A tyrosine on one of the target's strands marks this binding site, alongside several phenylalanines and a helical stretch rich in nonpolar side chains. The target is a coenzyme Q-binding protein COQ10 START domain-containing protein from a SAR86 cluster bacterium, and the sequence used may be just one domain of it. All structures and binding changes here came from a computer model judging predicted interfaces, and none was measured.

Target sequence: MPSNFNYEEFIAKDSKEVFELISNFEDYKNFLPGCTDSEILSRTKDYDIGRLNFNFFNKDYFIESRNSKMPTELNIKQLKGPFNSLDASWKVVEKDLGCLVIFSVEFNAPILLRPFMQQSLIDTFASKFISAFLKKVS

Starting minibinder, 63 residues: MKKINDEKDRKELKKSVRELKKIYKKLKKSGADGDLAFAVSFLISIILFVLEDDDDIEEYIDE

In silico complex, binder last:
Amino acid sequence: MPSNFNYEEFIAKDSKEVFELISNFEDYKNFLPGCTDSEILSRTKDYDIGRLNFNFFNKDYFIESRNSKMPTELNIKQLKGPFNSLDASWKVVEKDLGCLVIFSVEFNAPILLRPFMQQSLIDTFASKFISAFLKKVS
Amino acid sequence: MKKINDEKDRKELKKSVRELKKIYKKLKKSGADGDLAFAVSFLISIILFVLEDDDDIEEYIDE
Repeated sequence: MPSNFNYEEFIAKDSKEVFELISNFEDYKNFLPGCTDSEILSRTKDYDIGRLNFNFFNKDYFIESRNSKMPTELNIKQLKGPFNSLDASWKVVEKDLGCLVIFSVEFNAPILLRPFMQQSLIDTFASKFISAFLKKVS
Repeated sequence: MKKINDEKDRKELKKSVRELKKIYKKLKKSGADGDLAFAVSFLISIILFVLEDDDDIEEYIDE
């Protein structure tokens, strides 16, 4: 059974400016919790191949991803990393006095680990990342 | 910031760390399945990061 997290919030700022900040993958190392590096390894017309490195408690982790960027939407799909699968998206929808920022992620942990994937854990960890993005766009 | 405020939820996460560490040691001792060991290590770190403000968190941080 896949796990998921969904979040949305209104931001009283121009939607194009907000999306540019959220979708700047190479800047993630400057604000994401535990993130020590963020690179685009390869660029094509249709997608980029990206890599994020993390360090938590002196242990190193990484995720490599296929990033597909459209005018108001960023989709990130794990290619290599700790999940069996992970698909995340950012959408920014223009509104009269700002924009609605929408984040979603769906993922499968390895089967042995699924009993440990409590929703409260997922919500809390994801919220720390969301808070960093919201601080960036404020 | 959202934090885990339910004492029951925090206790369950600490129990999970203890169980995951047992699984990790077994995987490392067997020498098999490096991808699974990587995922177990990552999950332990995520749980500890979520719990990092607890008074006894240092007892759970190690190799």

The binder's second helix made most of the starting contacts, reaching target Tyr61, Pro82 and Phe125, while its first helix lay against target Phe116 and Leu121. Each variant was built on, and compared with, the best design so far, called the reference.

Following K2E, F38Y and I46A, predicted binding was enhanced, and this variant became the reference. In the binder's second helix, Tyr38 kept the old phenylalanine's packing on target Tyr61, Phe62 and Pro82 and added a hydrogen bond to the Phe62 backbone, plausibly through its hydroxyl. Ala46 still reached target Phe125 despite its smaller size. In the N-terminal loop, Glu2 traded the lysine's salt bridge with target Asp123 for a backbone hydrogen bond. No single mutation could be credited.

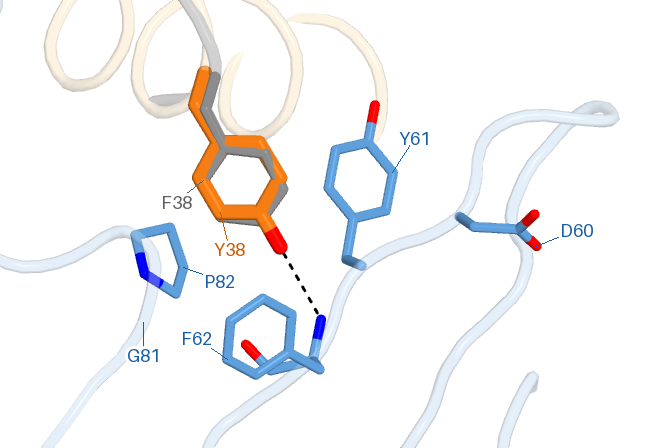
F38Y beside target Tyr61, Phe62 and Pro82, with the old side chain gray, the new one orange and target residues blue. Each close-up shows one of several predicted models, with close polar atoms joined by dashes; the text counts only contacts that most of the models share.

In simulations of the complex, the E2D, I4V, L20P variant was predicted to bind far less favorably than the reference. The pose shifted, binder Asp2 found no lasting partner, and Val4 only grazed target Thr124. Binder Pro20 still met target Phe116, but proline lacks a backbone amide hydrogen and may have distorted the first helix.

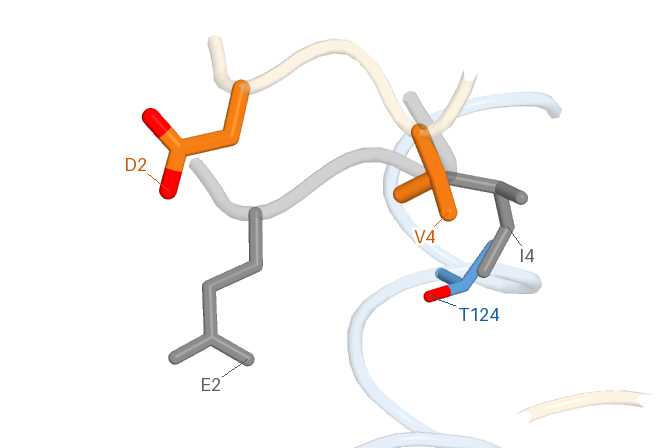
E2D and I4V near target Thr124, with the old binder overlaid on the new pose.

Three changes were made to the binder: E2V, S16N and A39S. The predicted outcome was an improvement, and this became the reference. Binder Val2 left target Ser120 and Asp123 to rest on Ser127 and Lys128, with a backbone hydrogen bond to the latter. Asn16 stayed on target Phe116 while gaining a hydrogen bond to Gln118, and Ser39 bonded to the target's Pro82 backbone. Binder Asp9 also gained a hydrogen bond to target Ser120. These polar links around the nonpolar core may together explain the gain.

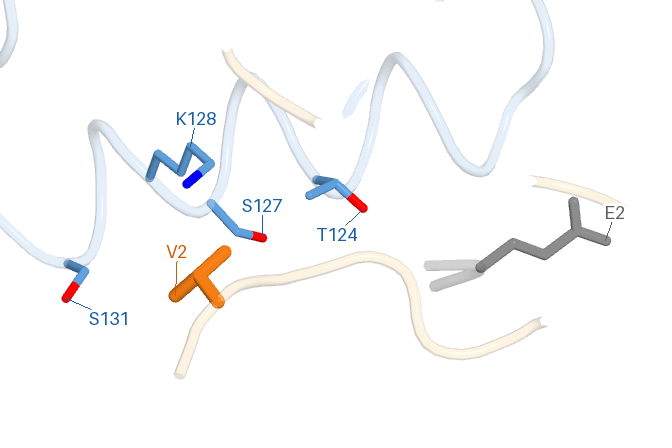
E2V near target Ser127 and Lys128, with the old binder overlaid on the new pose.

After L13E, S39R and A46R, modelled binding was reduced. Binder Glu13 largely lost the leucine's packing on target Gln118 and Leu121. Arg39 hydrogen-bonded to target Asn84 instead of the Pro82 backbone, and Arg46 set a long, charged side chain against target Phe125. Placing charges on nonpolar surface probably cost more than the new bond returned.

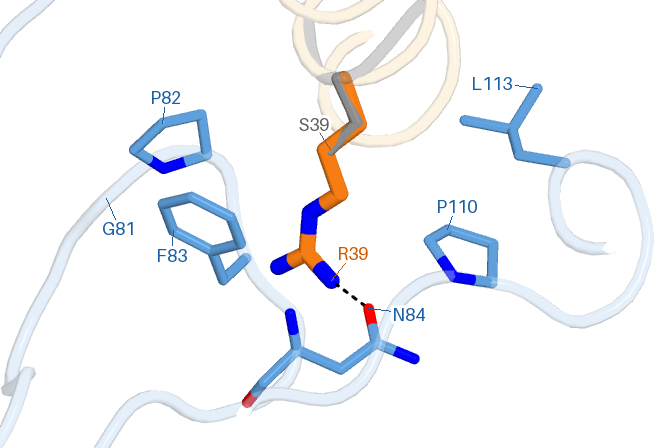
S39R among target Pro82, Asn84 and Pro110.

The L36Y, Y38W, E52A variant was computed to bind less favorably than the reference. Binder Tyr36 stayed on target Pro110, and Trp38 covered much the same surface as the tyrosine but without the hydrogen bond to the target's Phe62 backbone. Ala52, in the loop after the second helix, gave up a salt bridge with target Lys128. Either polar loss could have contributed.

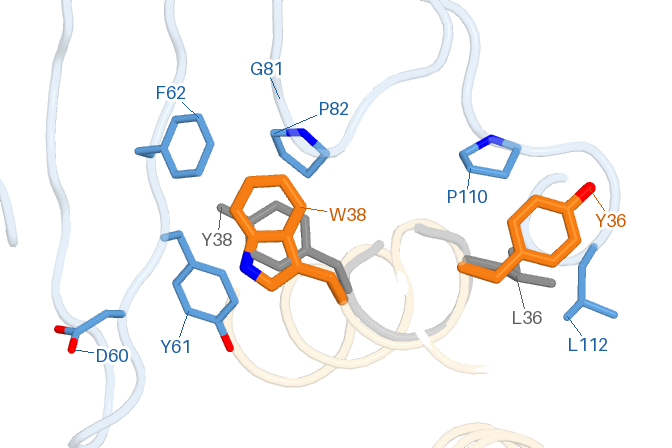
Y38W and L36Y with target Tyr61, Phe62, Pro82 and Pro110.

The binder next received D9E, E12D and L48I, with essentially no change in predicted binding, so the reference stayed. Binder Glu9 preserved the hydrogen bond to target Ser120, and Ile48 packed on target Phe57 as leucine had. The shorter Asp12 fell away from target Gln118, and binder Asn16 lost its bond to that residue, suggesting that these contacts were not essential.

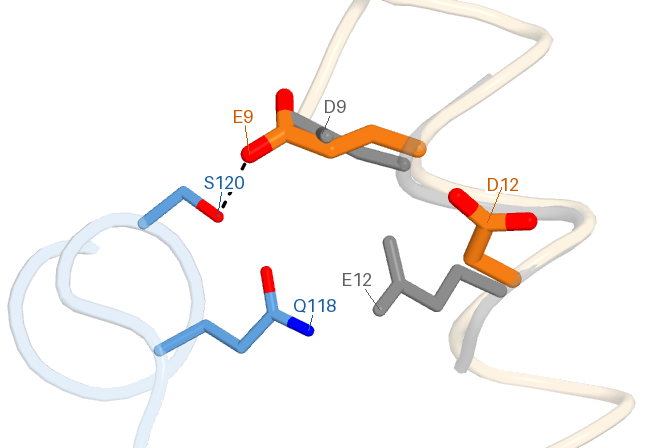
D9E and E12D near target Gln118 and Ser120.

With K3T, I4V and E59K, expected binding was about the same, and the reference was kept. Binder Val4 took over the isoleucine's contact with target Thr124, which position 3 only brushed before and after. Position 59 had no stable target partner with either charge.

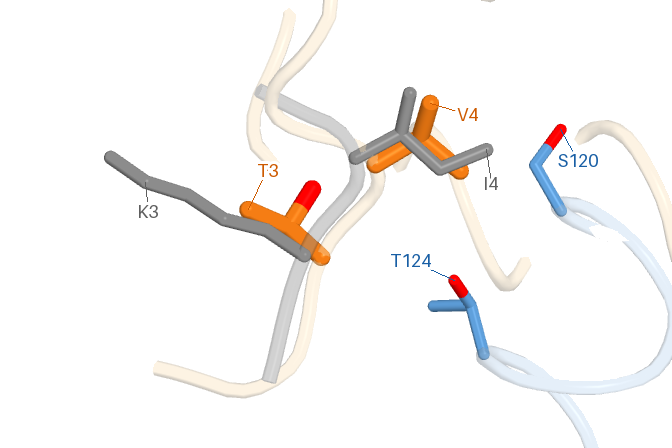
I4V and K3T near target Ser120 and Thr124.

The L13N, L43E, I47F variant was modelled to bind much less favorably than the reference. Binder Leu43 had sat among target Leu113, Phe116 and Met117. Glu43 lost Phe116 and put a carboxylate between the other two, which was probably costly. Asn13 withdrew from target Leu121, and although Phe47 reached both Phe116 and Leu121 on the target, it evidently did not compensate.

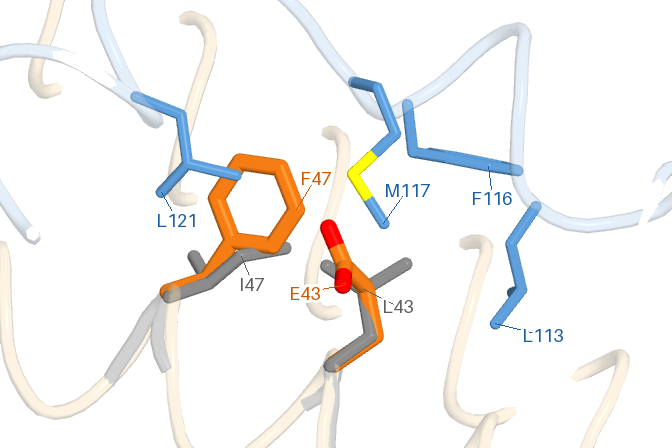
L43E and I47F against target Leu113, Phe116, Met117 and Leu121.

The mutations S41A, L48F and F49Q brought a predicted decline. Binder Ala41 kept its backbone hydrogen bond to target Tyr61 but lost the serine's side-chain bond and packing. Phe48 remained on target Phe57. Gln49 gained a backbone hydrogen bond to target Lys128 but lost Pro33, and its amide was likely a poorer match than an aromatic ring for target Phe56 and Phe125.

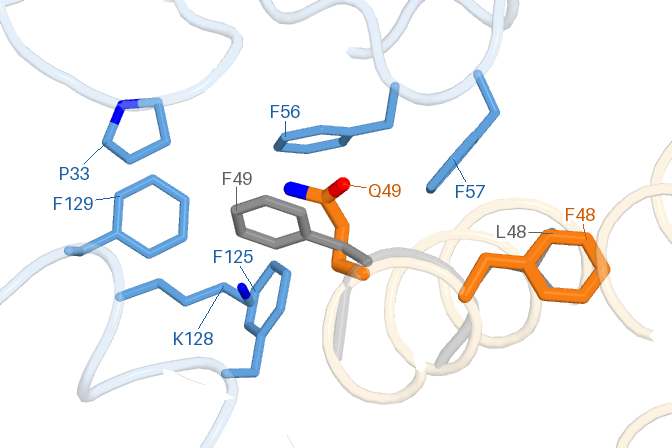
F49Q and L48F among target Phe56, Phe57, Phe125 and Lys128.

Following I4L, E12R and K25R, computed binding was effectively unaltered, and the reference stood. Binder Leu4 still packed on target Thr124, while position 25 remained off the interface. Arg12 added a hydrogen bond to target Gln118 as binder Leu13 lost touch with it, with no evident net benefit.

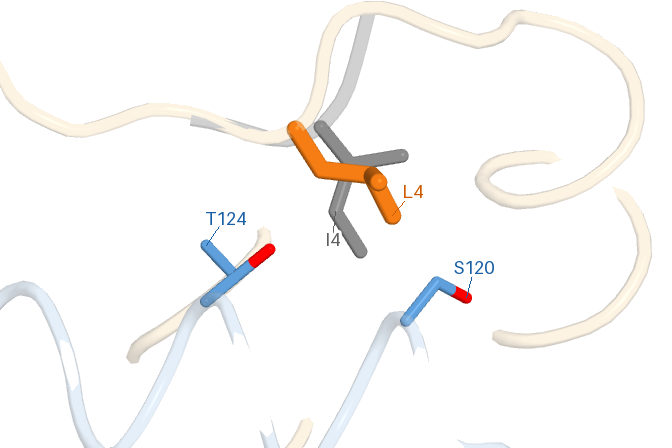
I4L near target Ser120 and Thr124.

In simulations, the V2L, I4T, L20F variant was predicted to bind less favorably than the reference. Binder Leu2 lay on target Tyr7, Ser127 and Ile130 but lost the backbone hydrogen bond to Lys128, and Thr4 scarcely reached target Thr124. Phe20 stayed on target Phe116, yet the first helix lost its contacts with Gln118, perhaps because the larger ring displaced it.

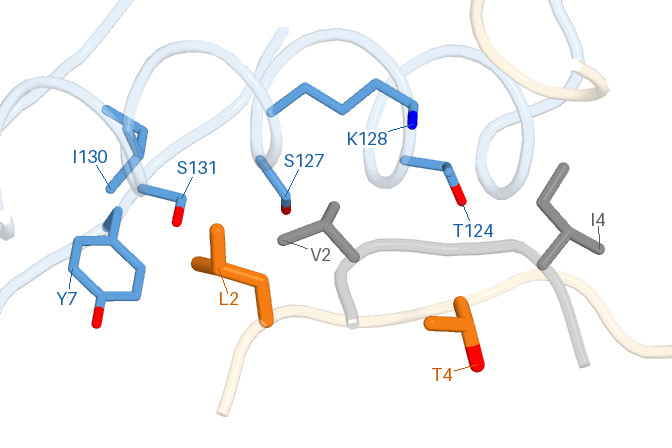
V2L and I4T near target Tyr7, Thr124, Ser127 and Ile130, with the old binder overlaid on the new pose.

Another variant combined V40W, A46M and I61Y, and the modelled result was a decline. Binder Trp40 added target Leu112 to its contact with Leu113, Met46 reached beyond target Phe125 to Met117 and Leu121, and binder Tyr61 stayed on target Phe57. Meanwhile binder Ile23 came off target Phe116 and Leu36 came off Pro110. The added bulk may have pushed other parts of the interface apart.

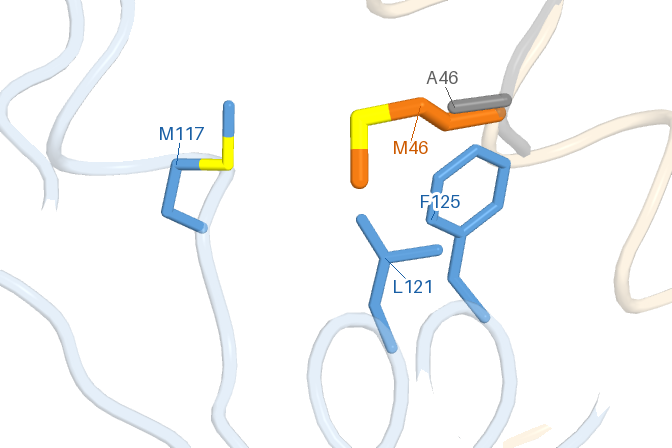
A46M against target Met117, Leu121 and Phe125.

After V40A, F42I and L48Q, predicted binding was sharply reduced. Binder Phe42 had spanned target Tyr61, Pro82, Phe83 and Phe125, whereas isoleucine reached neither phenylalanine. Neighboring Ser41 also lost its side-chain bond to target Tyr61. Ala40 and Gln48 kept their target partners, Leu113 and Phe57, but offered less nonpolar surface. Losing the central ring was a likely cause, though it was not tested alone.

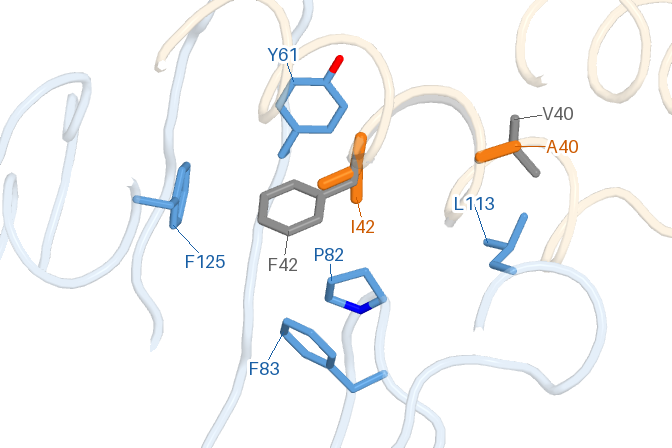
F42I and V40A with target Tyr61, Phe83, Leu113 and Phe125.

The E12R, L43M, E52R variant was expected to bind less favorably than the reference. Binder Arg52 replaced the salt bridge to target Lys128 with a nearby like charge, the clearest chemical penalty. Met43 retained all of the leucine's partners, and Arg12, tolerated earlier, still lay on target Gln118.

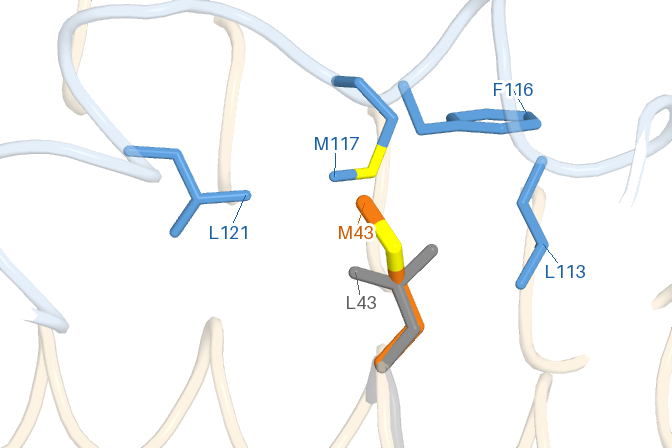
L43M among target Leu113, Phe116 and Met117.

The binder was given V2L, I4V and L43F, and computed binding declined. Binder Leu2 again lost the backbone bond to target Lys128. Phe43 reached target Phe83 and Ala109 at the expense of Phe116. Since Val4, still on target Thr124, had been tolerated before, the other two mutations were the likelier causes.

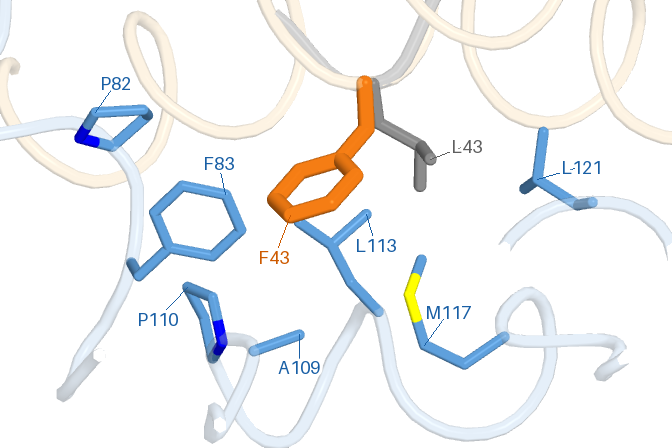
L43F among target Phe83, Ala109, Leu113 and Met117.

Following I4R, V40I and V50A, predicted binding was reduced. Binder Arg4 lost its hold on target Thr124, while Ile40 stayed on target Leu113. Ala50 kept Thr124 but fell short of target Leu121 and Phe125, probably leaving a gap in the nonpolar packing.

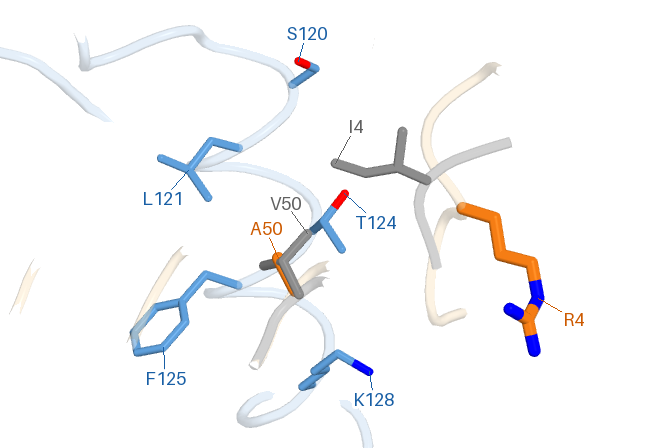
V50A and I4R near target Leu121, Thr124 and Phe125.

The best design overall was the third variant, which differed from the start by K2V, S16N, F38Y, A39S and I46A. Its interface was predicted with confidence.

Final sequence: MVKINDEKDRKELKKNVRELKKIYKKLKKSGADGDLAYSVSFLISAILFVLEDDDDIEEYIDE

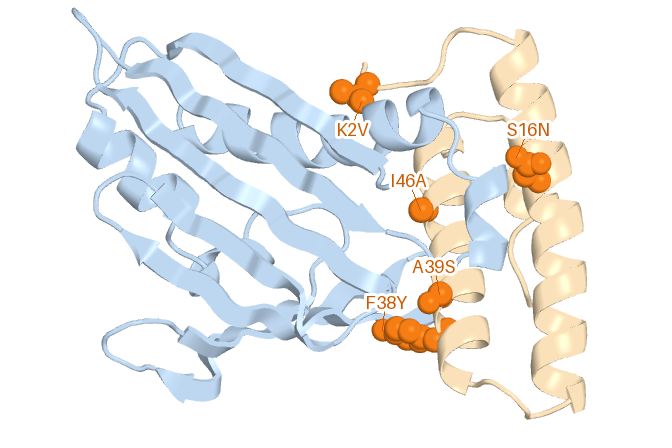
The final complex, with the target pale blue, the binder pale orange and side chains that differ from the start as orange spheres.

Because mutations came in groups, the preferences at individual positions remain inferences. The predictions favored a closely fitted, nonpolar second helix on the binder: aromatic rings at 42 and 49 against the target's phenylalanines, leucine at 43 among target Leu113, Phe116 and Met117, valine at 40 and 50, and a small residue at 46. Binder Leu13 and Leu20 extended this surface over target Leu121 and Phe116.

Around that core, the model favored well-placed polar groups: binder Tyr38 and Ser39 for the target backbone at Phe62 and Pro82, Ser41 for target Tyr61, and Glu52 for target Lys128. Valine suited binder position 2, aliphatic residues suited 4 and 48, and positions 3, 9, 12, 25 and 59 tolerated substitution. The predictions argued against charges on the nonpolar face, extra bulk at 40, 43 or 46, smaller side chains at 42 or 50, proline within the first helix, and a positive charge beside target Lys128.